Side-chain replacements in a minibinder for a Pseudomonas YfbU family protein

Target, a Pseudomonas YfbU family protein (possibly one domain of it): MEFSKQQKLIITLLTDIHSALGIKNSVDPLLVQRLVNSDRGWALEWAYPGIFESAEETPEHVKFVADVLEMWEYLEEAVEALDENGRARLAQLSPHFGKNVVFQGFDGNNETELMATARILVNDLGRWSRFDGRDFNSHFPSEDGYRRMLEKYGEFEDHSHELSVDEIAEVLNERVHPANR

Starting binder, 71 residues: MTKKEALETADIFLLIIAFAGKGYPTKESFKLVRKIRYKLKTGEITEENFMEIFKESIETLKDIREKQLKQ

Computed backbone of the complex, before any changes:
Amino acid sequence: MEFSKQQKLIITLLTDIHSALGIKNSVDPLLVQRLVNSDRGWALEWAYPGIFESAEETPEHVKFVADVLEMWEYLEEAVEALDENGRARLAQLSPHFGKNVVFQGFDGNNETELMATARILVNDLGRWSRFDGRDFNSHFPSEDGYRRMLEKYGEFEDHSHELSVDEIAEVLNERVHPANR
Amino acid sequence: MTKKEALETADIFLLIIAFAGKGYPTKESFKLVRKIRYKLKTGEITEENFMEIFKESIETLKDIREKQLKQ
């Protein structure tokens, strides 16, 4: 959801007045102002469900980042639960990725909107708090690798069933393009 | 400002007012929101009188803060 220049001006004035008045126990007026001025109305709907009577659909890139965060939260937790034998097997099955299963974010140069979306979801909206305090800048293009990982992850998603070490390795290995395997 | 833009802007004003002094919306604040949304949907709010909603929003915030200072 985007806002006109007139909307941005009036909302900035109201939120500035709210801040200057020093009202306690309220919305975060600076958050509201930033999201409006950056044309991220989707994040207002996520922060305050039902704010807009005719809310637009969540943008596809936001759904994608949310799915990436959910997948990586699971992967990190699953690897943390492994014993020494499980970790050794994971490192053997995924030599490039299995030794350090950590969400690295998106490329700050070529994937700036994806990186910004992750920062908003985690830092501003308090979602996927495992990732609090991280940089979210992977310093290399990550979108295509994460989309392949999500596709493989979706093949194994079986409700309350936990992924095996072998299945975790298959998901991690999708980071390498099939043509380069 | 289009009617759609005015409704969206009013939704944000009403959010700010509904949360002010409480940190969450109450049944009373939802009643106010529904009343104003009904007036906007029925075309009772024009571009000319939208600024009156803005002025009322400011006065409401001032009143809330005055009440907080008396606590």

The site centred on a target helix bearing Gln6, Gln7, Ile10, Ile11, Leu14, Ile17, His18 and Leu21. It extended into the target loop from Gly22 to Val27 and a second stretch including Tyr48, Ile51, Phe52 and Glu53. The binder met this surface mainly with helices 1 and 3, while helix 2 reached target Glu53.

All structures were modelled, and every statement about binding is a prediction from those models, not a measurement. Each mutant was made from the baseline, meaning the best design up to that point, and compared with it. Replacements always refer to the binder.

1. The first mutant was p.Asp11Glu + p.Lys62Ile. In helix 1, Asp11 lay against target Ile51 and Phe52 and hydrogen-bonded to the backbone of target Glu53; in helix 3, Lys62 rested on target Leu21. Predicted binding was far weaker, and the starting design remained the baseline. No reliable bound arrangement emerged. The longer glutamate may have fitted poorly, or the branched isoleucine may have disturbed helix 3, but the two effects could not be separated.

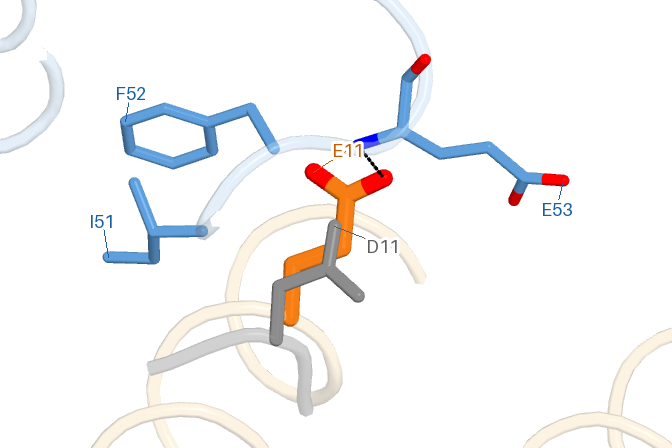
The p.Asp11Glu replacement beside target Ile51, Phe52 and Glu53, with the old side chain in gray, the new one in orange and target residues in blue. Throughout, dashed lines are the polar contacts of just the one model drawn; a bond that most other predictions lack is treated as absent in the text.

2. Next came p.Glu8Gln + p.Phe19Met, both in helix 1. Glu8 had hydrogen-bonded to target Gln7, and Phe19 had leaned on target Ser26, Val27 and Tyr48. This mutant was expected to be a stronger binder and became the baseline. Gln8 kept the hydrogen bond without the negative charge, while Met19 still met target Val27 and Tyr48 but left Ser26. A flexible methionine may have settled against the loop more easily than a rigid ring, although either replacement could have supplied the gain.

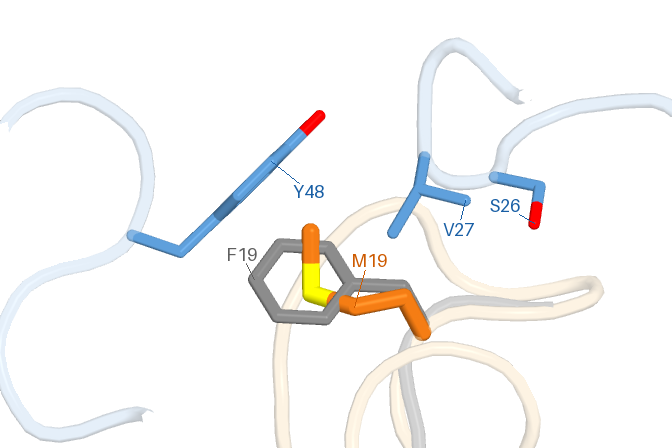
The p.Phe19Met replacement with target Ser26, Val27 and Tyr48.

3. The mutant p.Glu5Gly + p.Phe13Met + p.Arg37Ile altered helices 1 and 2. Glu5 touched target Gln7 and bonded to it through its own backbone, and Phe13 covered target Ile10, Ile11 and Leu14. Arg37 lay against target Glu53 in a salt bridge and hydrogen-bonded to the backbone of target Ile51. Predicted binding was much weaker, with no dependable placement on the target, so the baseline stood. Each replacement carried a plausible cost: glycine destabilizes helices, methionine lacks the broad aromatic face, and isoleucine cannot form a salt bridge.

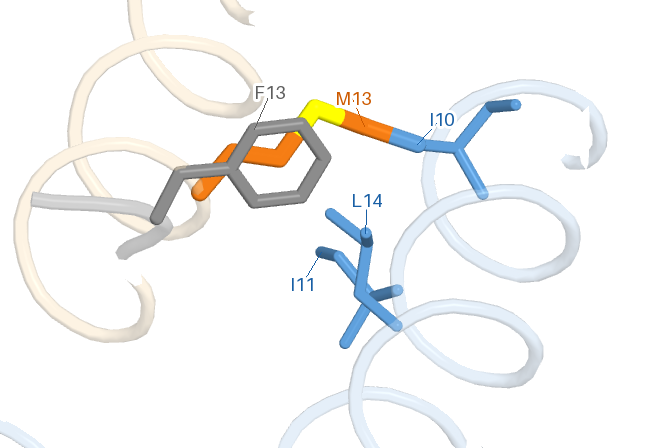
The p.Phe13Met replacement with target Ile10, Ile11 and Leu14.

4. In p.Ile16Leu + p.Met19Ile + p.Arg37Ala, the helix 1 residues Ile16 and Met19 had both touched target Val27, with Met19 also reaching Tyr48. Arg37 had engaged target Ile51 and Glu53. The result was expected to be a far weaker binder and was set aside. Its position on the target was uncertain. The helix 1 replacements preserved hydrophobicity but moved or added a branch, which may have spoiled the fit; losing the arginine was another possible cause.

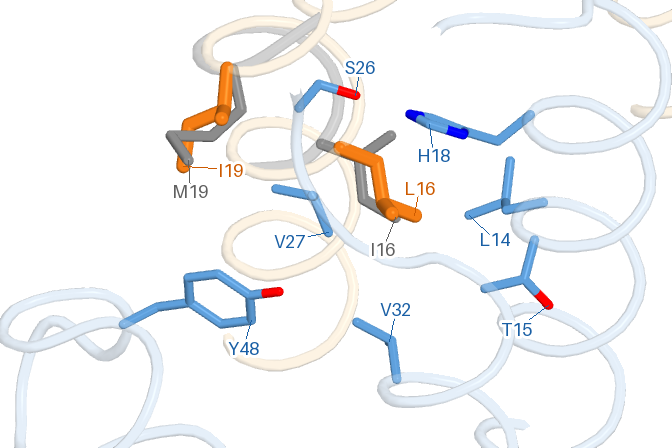
The p.Ile16Leu and p.Met19Ile replacements amid target Leu14, His18, Ser26, Val27 and Tyr48.

5. The pair p.Ile16Ala + p.Arg37Met revisited Ile16, which sat on target Val27, and Arg37, the partner of target Ile51 and Glu53. The baseline stayed, because predicted binding was much weaker and the complex could not be modelled with confidence. Alanine may have left a hydrophobic gap, and methionine offered much of arginine's length without its charge or hydrogen-bond donors.

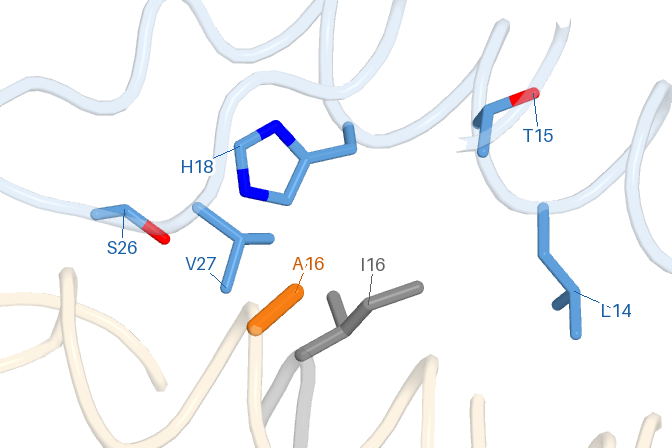
The p.Ile16Ala replacement near target Leu14, Thr15, His18, Ser26 and Val27.

6. With p.Lys22Asp + p.Arg37Lys, one charge was reversed and another retained. Lys22, at the end of helix 1, had shared a backbone hydrogen bond with target Asn25, and Arg37 had contacted target Ile51 and Glu53. This mutant was expected to be a far weaker binder and was not kept. Asp22 preserved the backbone bond and added packing and a further hydrogen bond to target Asn25. Lys37 kept only the salt bridge to target Glu53. Elsewhere, binder Asp11 gained contact with target Ile51, and binder Ile16 with target Leu14 and His18, while binder Gly23 and Ser57 lost target Asn25 and Leu14, respectively. These mixed changes did not clearly explain so large a decline.

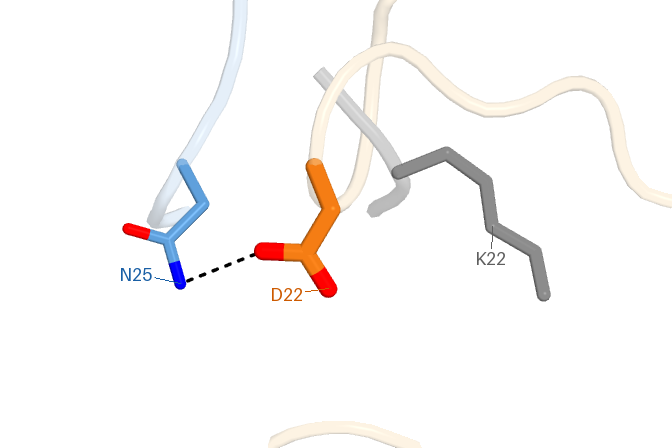
The p.Lys22Asp replacement beside target Asn25.

7. The mutant p.Gly21Gln + p.Leu61Phe + p.Arg65His changed residues around the first target loop. Gly21 made backbone hydrogen bonds with target Lys24 and Asn25. In helix 3, Leu61 nestled among target Leu14, His18 and Ile23, while Arg65 lay along target Leu21, Gly22 and Ile23 and bonded to the backbone of the first two. Predicted binding was far weaker, no convincing complex was found, and the baseline held. Glutamine and phenylalanine may have crowded the loop, and histidine may have been too short to reach its backbone.

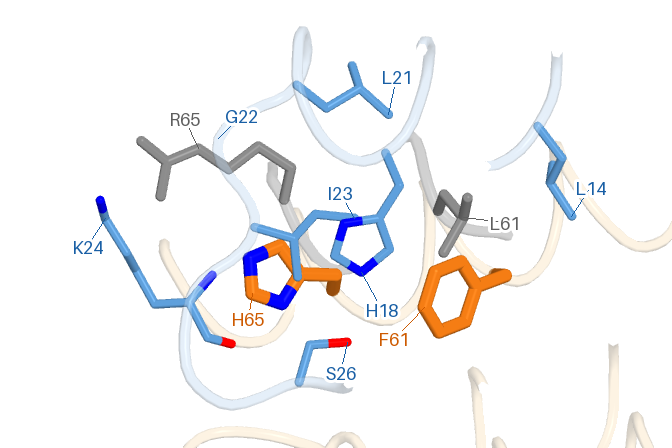
The p.Leu61Phe and p.Arg65His replacements, laid onto the baseline pose, with target Leu14, His18, Leu21, Gly22 and Ile23.

8. The combination p.Asp11Ser + p.Phe30Asn + p.Arg65Lys involved every helix. Asp11 now touched only target Phe52, Phe30 had no persistent target partner, and Arg65 engaged target Leu21, Gly22 and Ile23. Predicted binding was stronger, making this the new baseline. Ser11 met both target Ile51 and Phe52, and Asn30 stayed clear of the target. Lys65 kept the backbone bonds to target Leu21 and Gly22 but packed only against Leu21. Binder Ile16, Ala20 and Gln68 gained contacts with target Leu14, Ser26 and Ile23, respectively. Binder Met19 left target Tyr48, and binder Gly21 and Lys22 lost their bonds to target Asn25. A small, neutral serine may have suited its hydrophobic neighbours better than aspartate, but no replacement was tested alone.

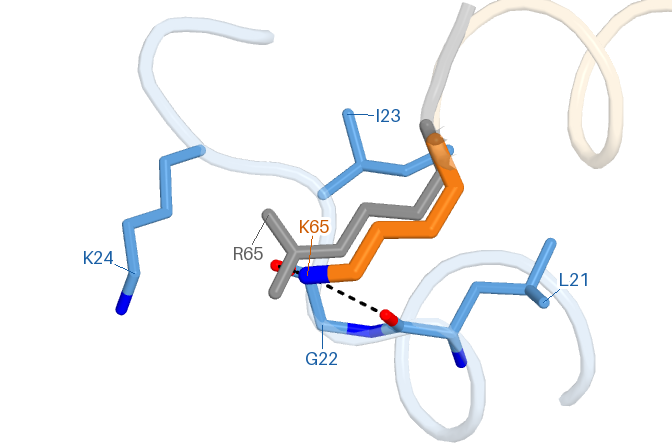
The p.Arg65Lys replacement with target Leu21, Gly22, Ile23 and Lys24.

9. In p.Ala10Leu + p.Asp63Glu, neither Ala10 in helix 1 nor Asp63 in helix 3 had made lasting contact with the target. Predicted binding was essentially unchanged, and the baseline was retained. The new side chains also stayed off the interface, probably explaining the tolerance, although binder Phe13 lost touch with target Ile11.

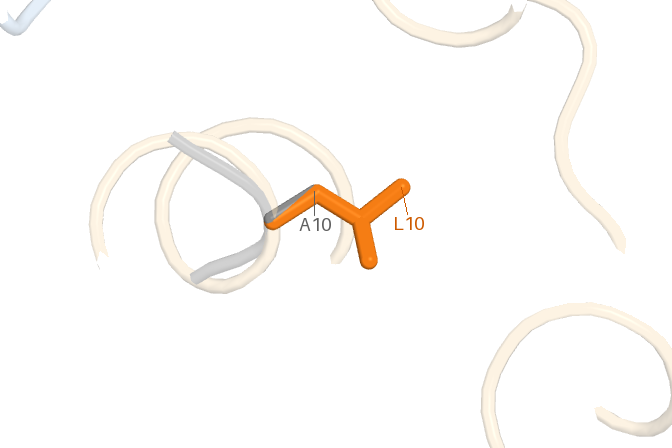
The p.Ala10Leu replacement, with no target residue close enough to be drawn.

10. The mutant p.Gln8Tyr + p.Leu61Phe introduced two aromatic rings. Gln8 had touched target Met1 and hydrogen-bonded to target Gln7, and Leu61 had sat among target Leu14, His18 and Ile23. It was expected to be a much weaker binder and was dropped, with no trustworthy pose to inspect. Phe61 had now accompanied a large decline with different companions, suggesting limited room there, although Tyr8 could also have contributed.

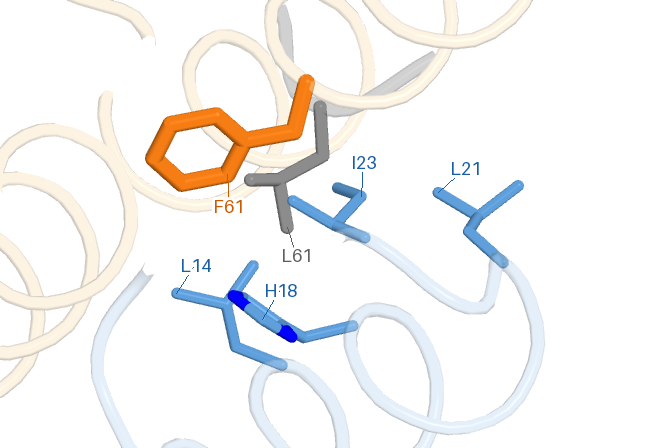
The p.Leu61Phe replacement, laid onto the baseline pose, with target Leu14, His18, Leu21 and Ile23.

11. For p.Ala20Glu + p.Ile58Leu, the original contacts were a hydrogen bond from the backbone of Ala20, in helix 1, to target Ser26, and packing of Ile58, in helix 3, against target Ile17. Predicted binding was far weaker, leaving the baseline in place. The binder could not be reliably positioned. A long, charged glutamate may have crowded the target loop, though leucine's different shape could also have mattered.

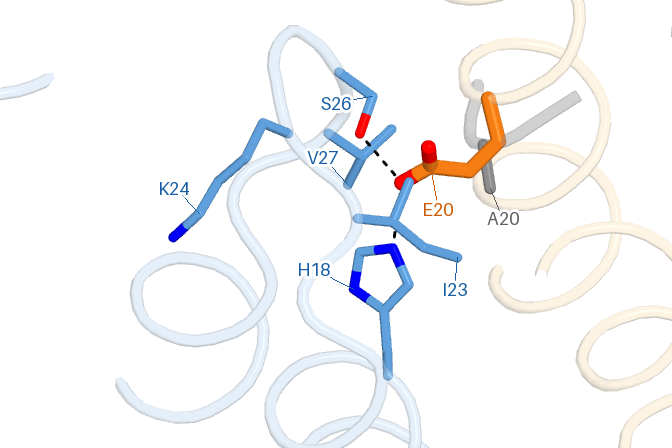
The p.Ala20Glu replacement near target His18, Ile23, Lys24, Ser26 and Val27.

12. The mutant p.Ala6Tyr + p.Tyr38Lys + p.Met51Phe replaced one residue in each helix, none of them in sustained contact with the target. It was expected to be a far weaker binder, lacked a credible bound structure and was not carried forward. Interface contacts did not explain this. The changes in bulk and charge may have disturbed the packing of the binder's own helices.

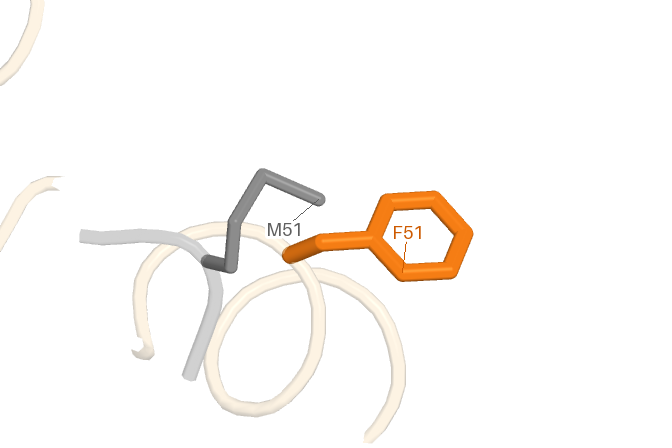
The p.Met51Phe replacement, with no target residue near enough to be shown.

13. In p.Ser11Ile + p.Leu40Tyr, Ser11 had lain against target Ile51 and Phe52, while Leu40, in helix 2, had only grazed target Glu53. Predicted binding was much weaker and the pose uncertain, so the baseline was kept. Both isoleucine and glutamate at position 11 had now appeared in weakened designs, consistent with a cramped space that suited serine. The larger Tyr40 remained an alternative explanation.

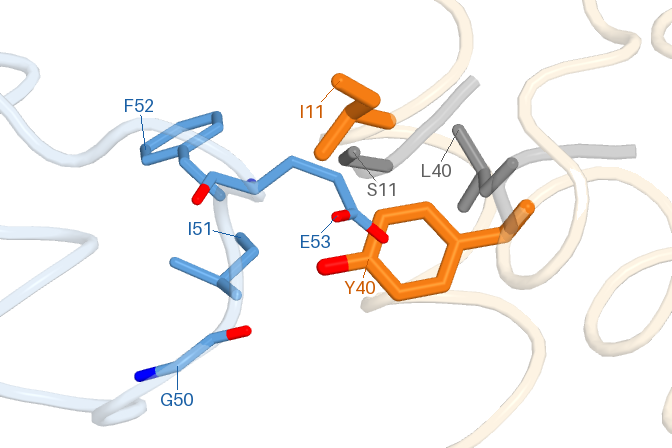
The p.Ser11Ile and p.Leu40Tyr replacements, laid onto the baseline pose, with target Gly50, Ile51, Phe52 and Glu53.

14. The mutant p.Lys4Ile + p.Ile12Ser + p.Gln68Asp spanned the interface. In helix 1, Lys4 just brushed target Glu56, and Ile12 sat among target Phe3, Ile11, Leu44 and Phe52. In helix 3, Gln68 lay on target Ile23 and Lys24 and bonded to the latter's backbone. A far weaker binder was expected, with no well-defined complex, and the baseline stood. Serine probably left the hydrophobic pocket underfilled, and the shorter aspartate lacked glutamine's side-chain hydrogen-bond donor.

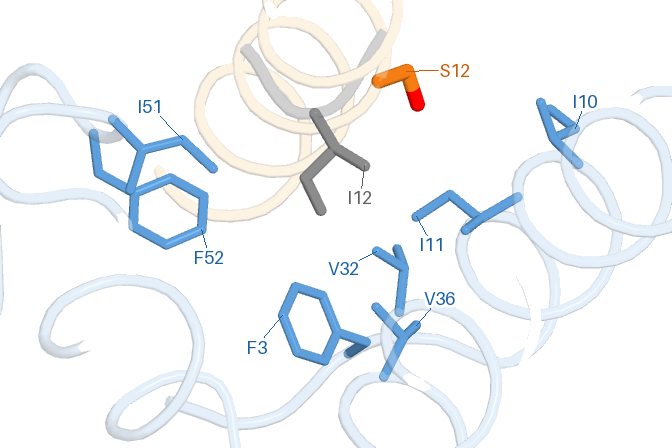
The p.Ile12Ser replacement, laid onto the baseline pose, with target Phe3, Ile10, Ile11, Ile51 and Phe52.

15. The pair p.Ile12Asp + p.Glu47Thr changed Ile12, enclosed by target Phe3, Ile11, Leu44 and Phe52, and Glu47, which made only glancing contact with target Gln6 from helix 3. Predicted binding was far weaker, and this mutant too was discarded without a reliable pose. Burying a charge among nonpolar side chains was the likeliest cost. Together with the serine result, this suggested that position 12 needed hydrophobic bulk.

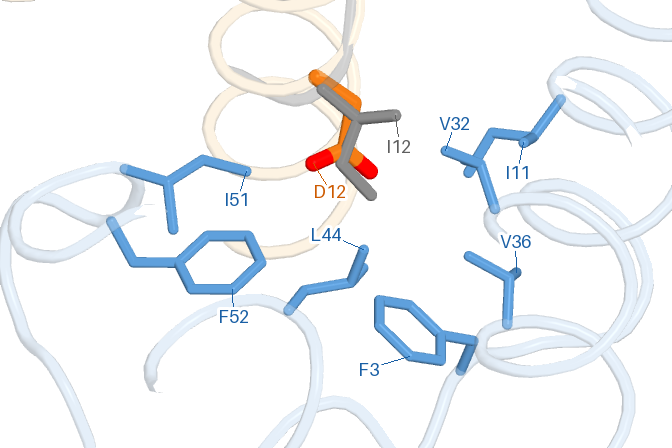
The p.Ile12Asp replacement, laid onto the baseline pose, with target Phe3, Ile11, Leu44, Ile51 and Phe52.

The best design was mutant 8, carrying p.Glu8Gln + p.Asp11Ser + p.Phe19Met + p.Phe30Asn + p.Arg65Lys. Its interface was modelled with confidence, and it was expected to be a far stronger binder than the starting design.

Final binder: MTKKEALQTASIFLLIIAMAGKGYPTKESNKLVRKIRYKLKTGEITEENFMEIFKESIETLKDIKEKQLKQ

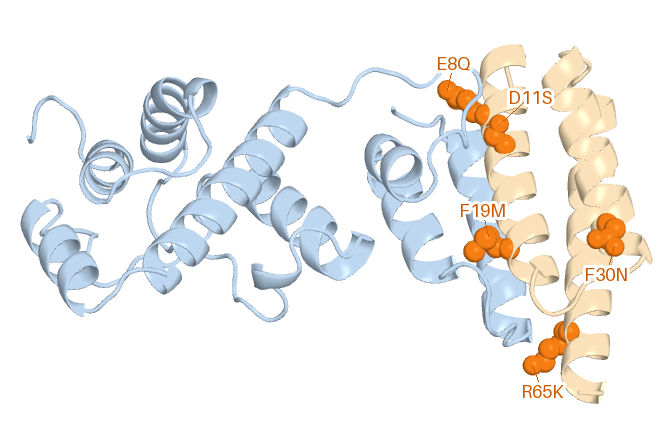
The whole final complex, with the target in pale blue, the binder in pale orange and the side chains that differ from the start as orange spheres.

Because replacements always came in groups, preferences at single positions remained inferences. The predictions favored a closely fitted hydrophobic face. On binder helix 1, Ile12 filled the pocket by target Phe3, Ile11, Leu44 and Phe52, Phe13 and Ile16 covered target Leu14, and Leu15 and Met19 met target Val27. On binder helix 3, Phe50, Phe54, Ile58 and Leu61 followed the target helix from Ile10 to His18.

Around that face, the predictions favored neutral hydrogen-bonding residues at binder positions 8 and 9 for target Gln7, and small residues at 11 and 20. Long hydrogen-bond donors, such as binder Lys65 and Gln68, suited the target backbone from Leu21 to Lys24. Binder Arg37 appeared worth keeping, since every mutant that replaced it had much weaker predicted binding, although it was not among the final interface contacts. The changes to avoid were polar or charged side chains at binder position 12, an aromatic ring at 61, extra bulk at 11, 20 or 21, and drastic replacements that might disturb the binder's own fold.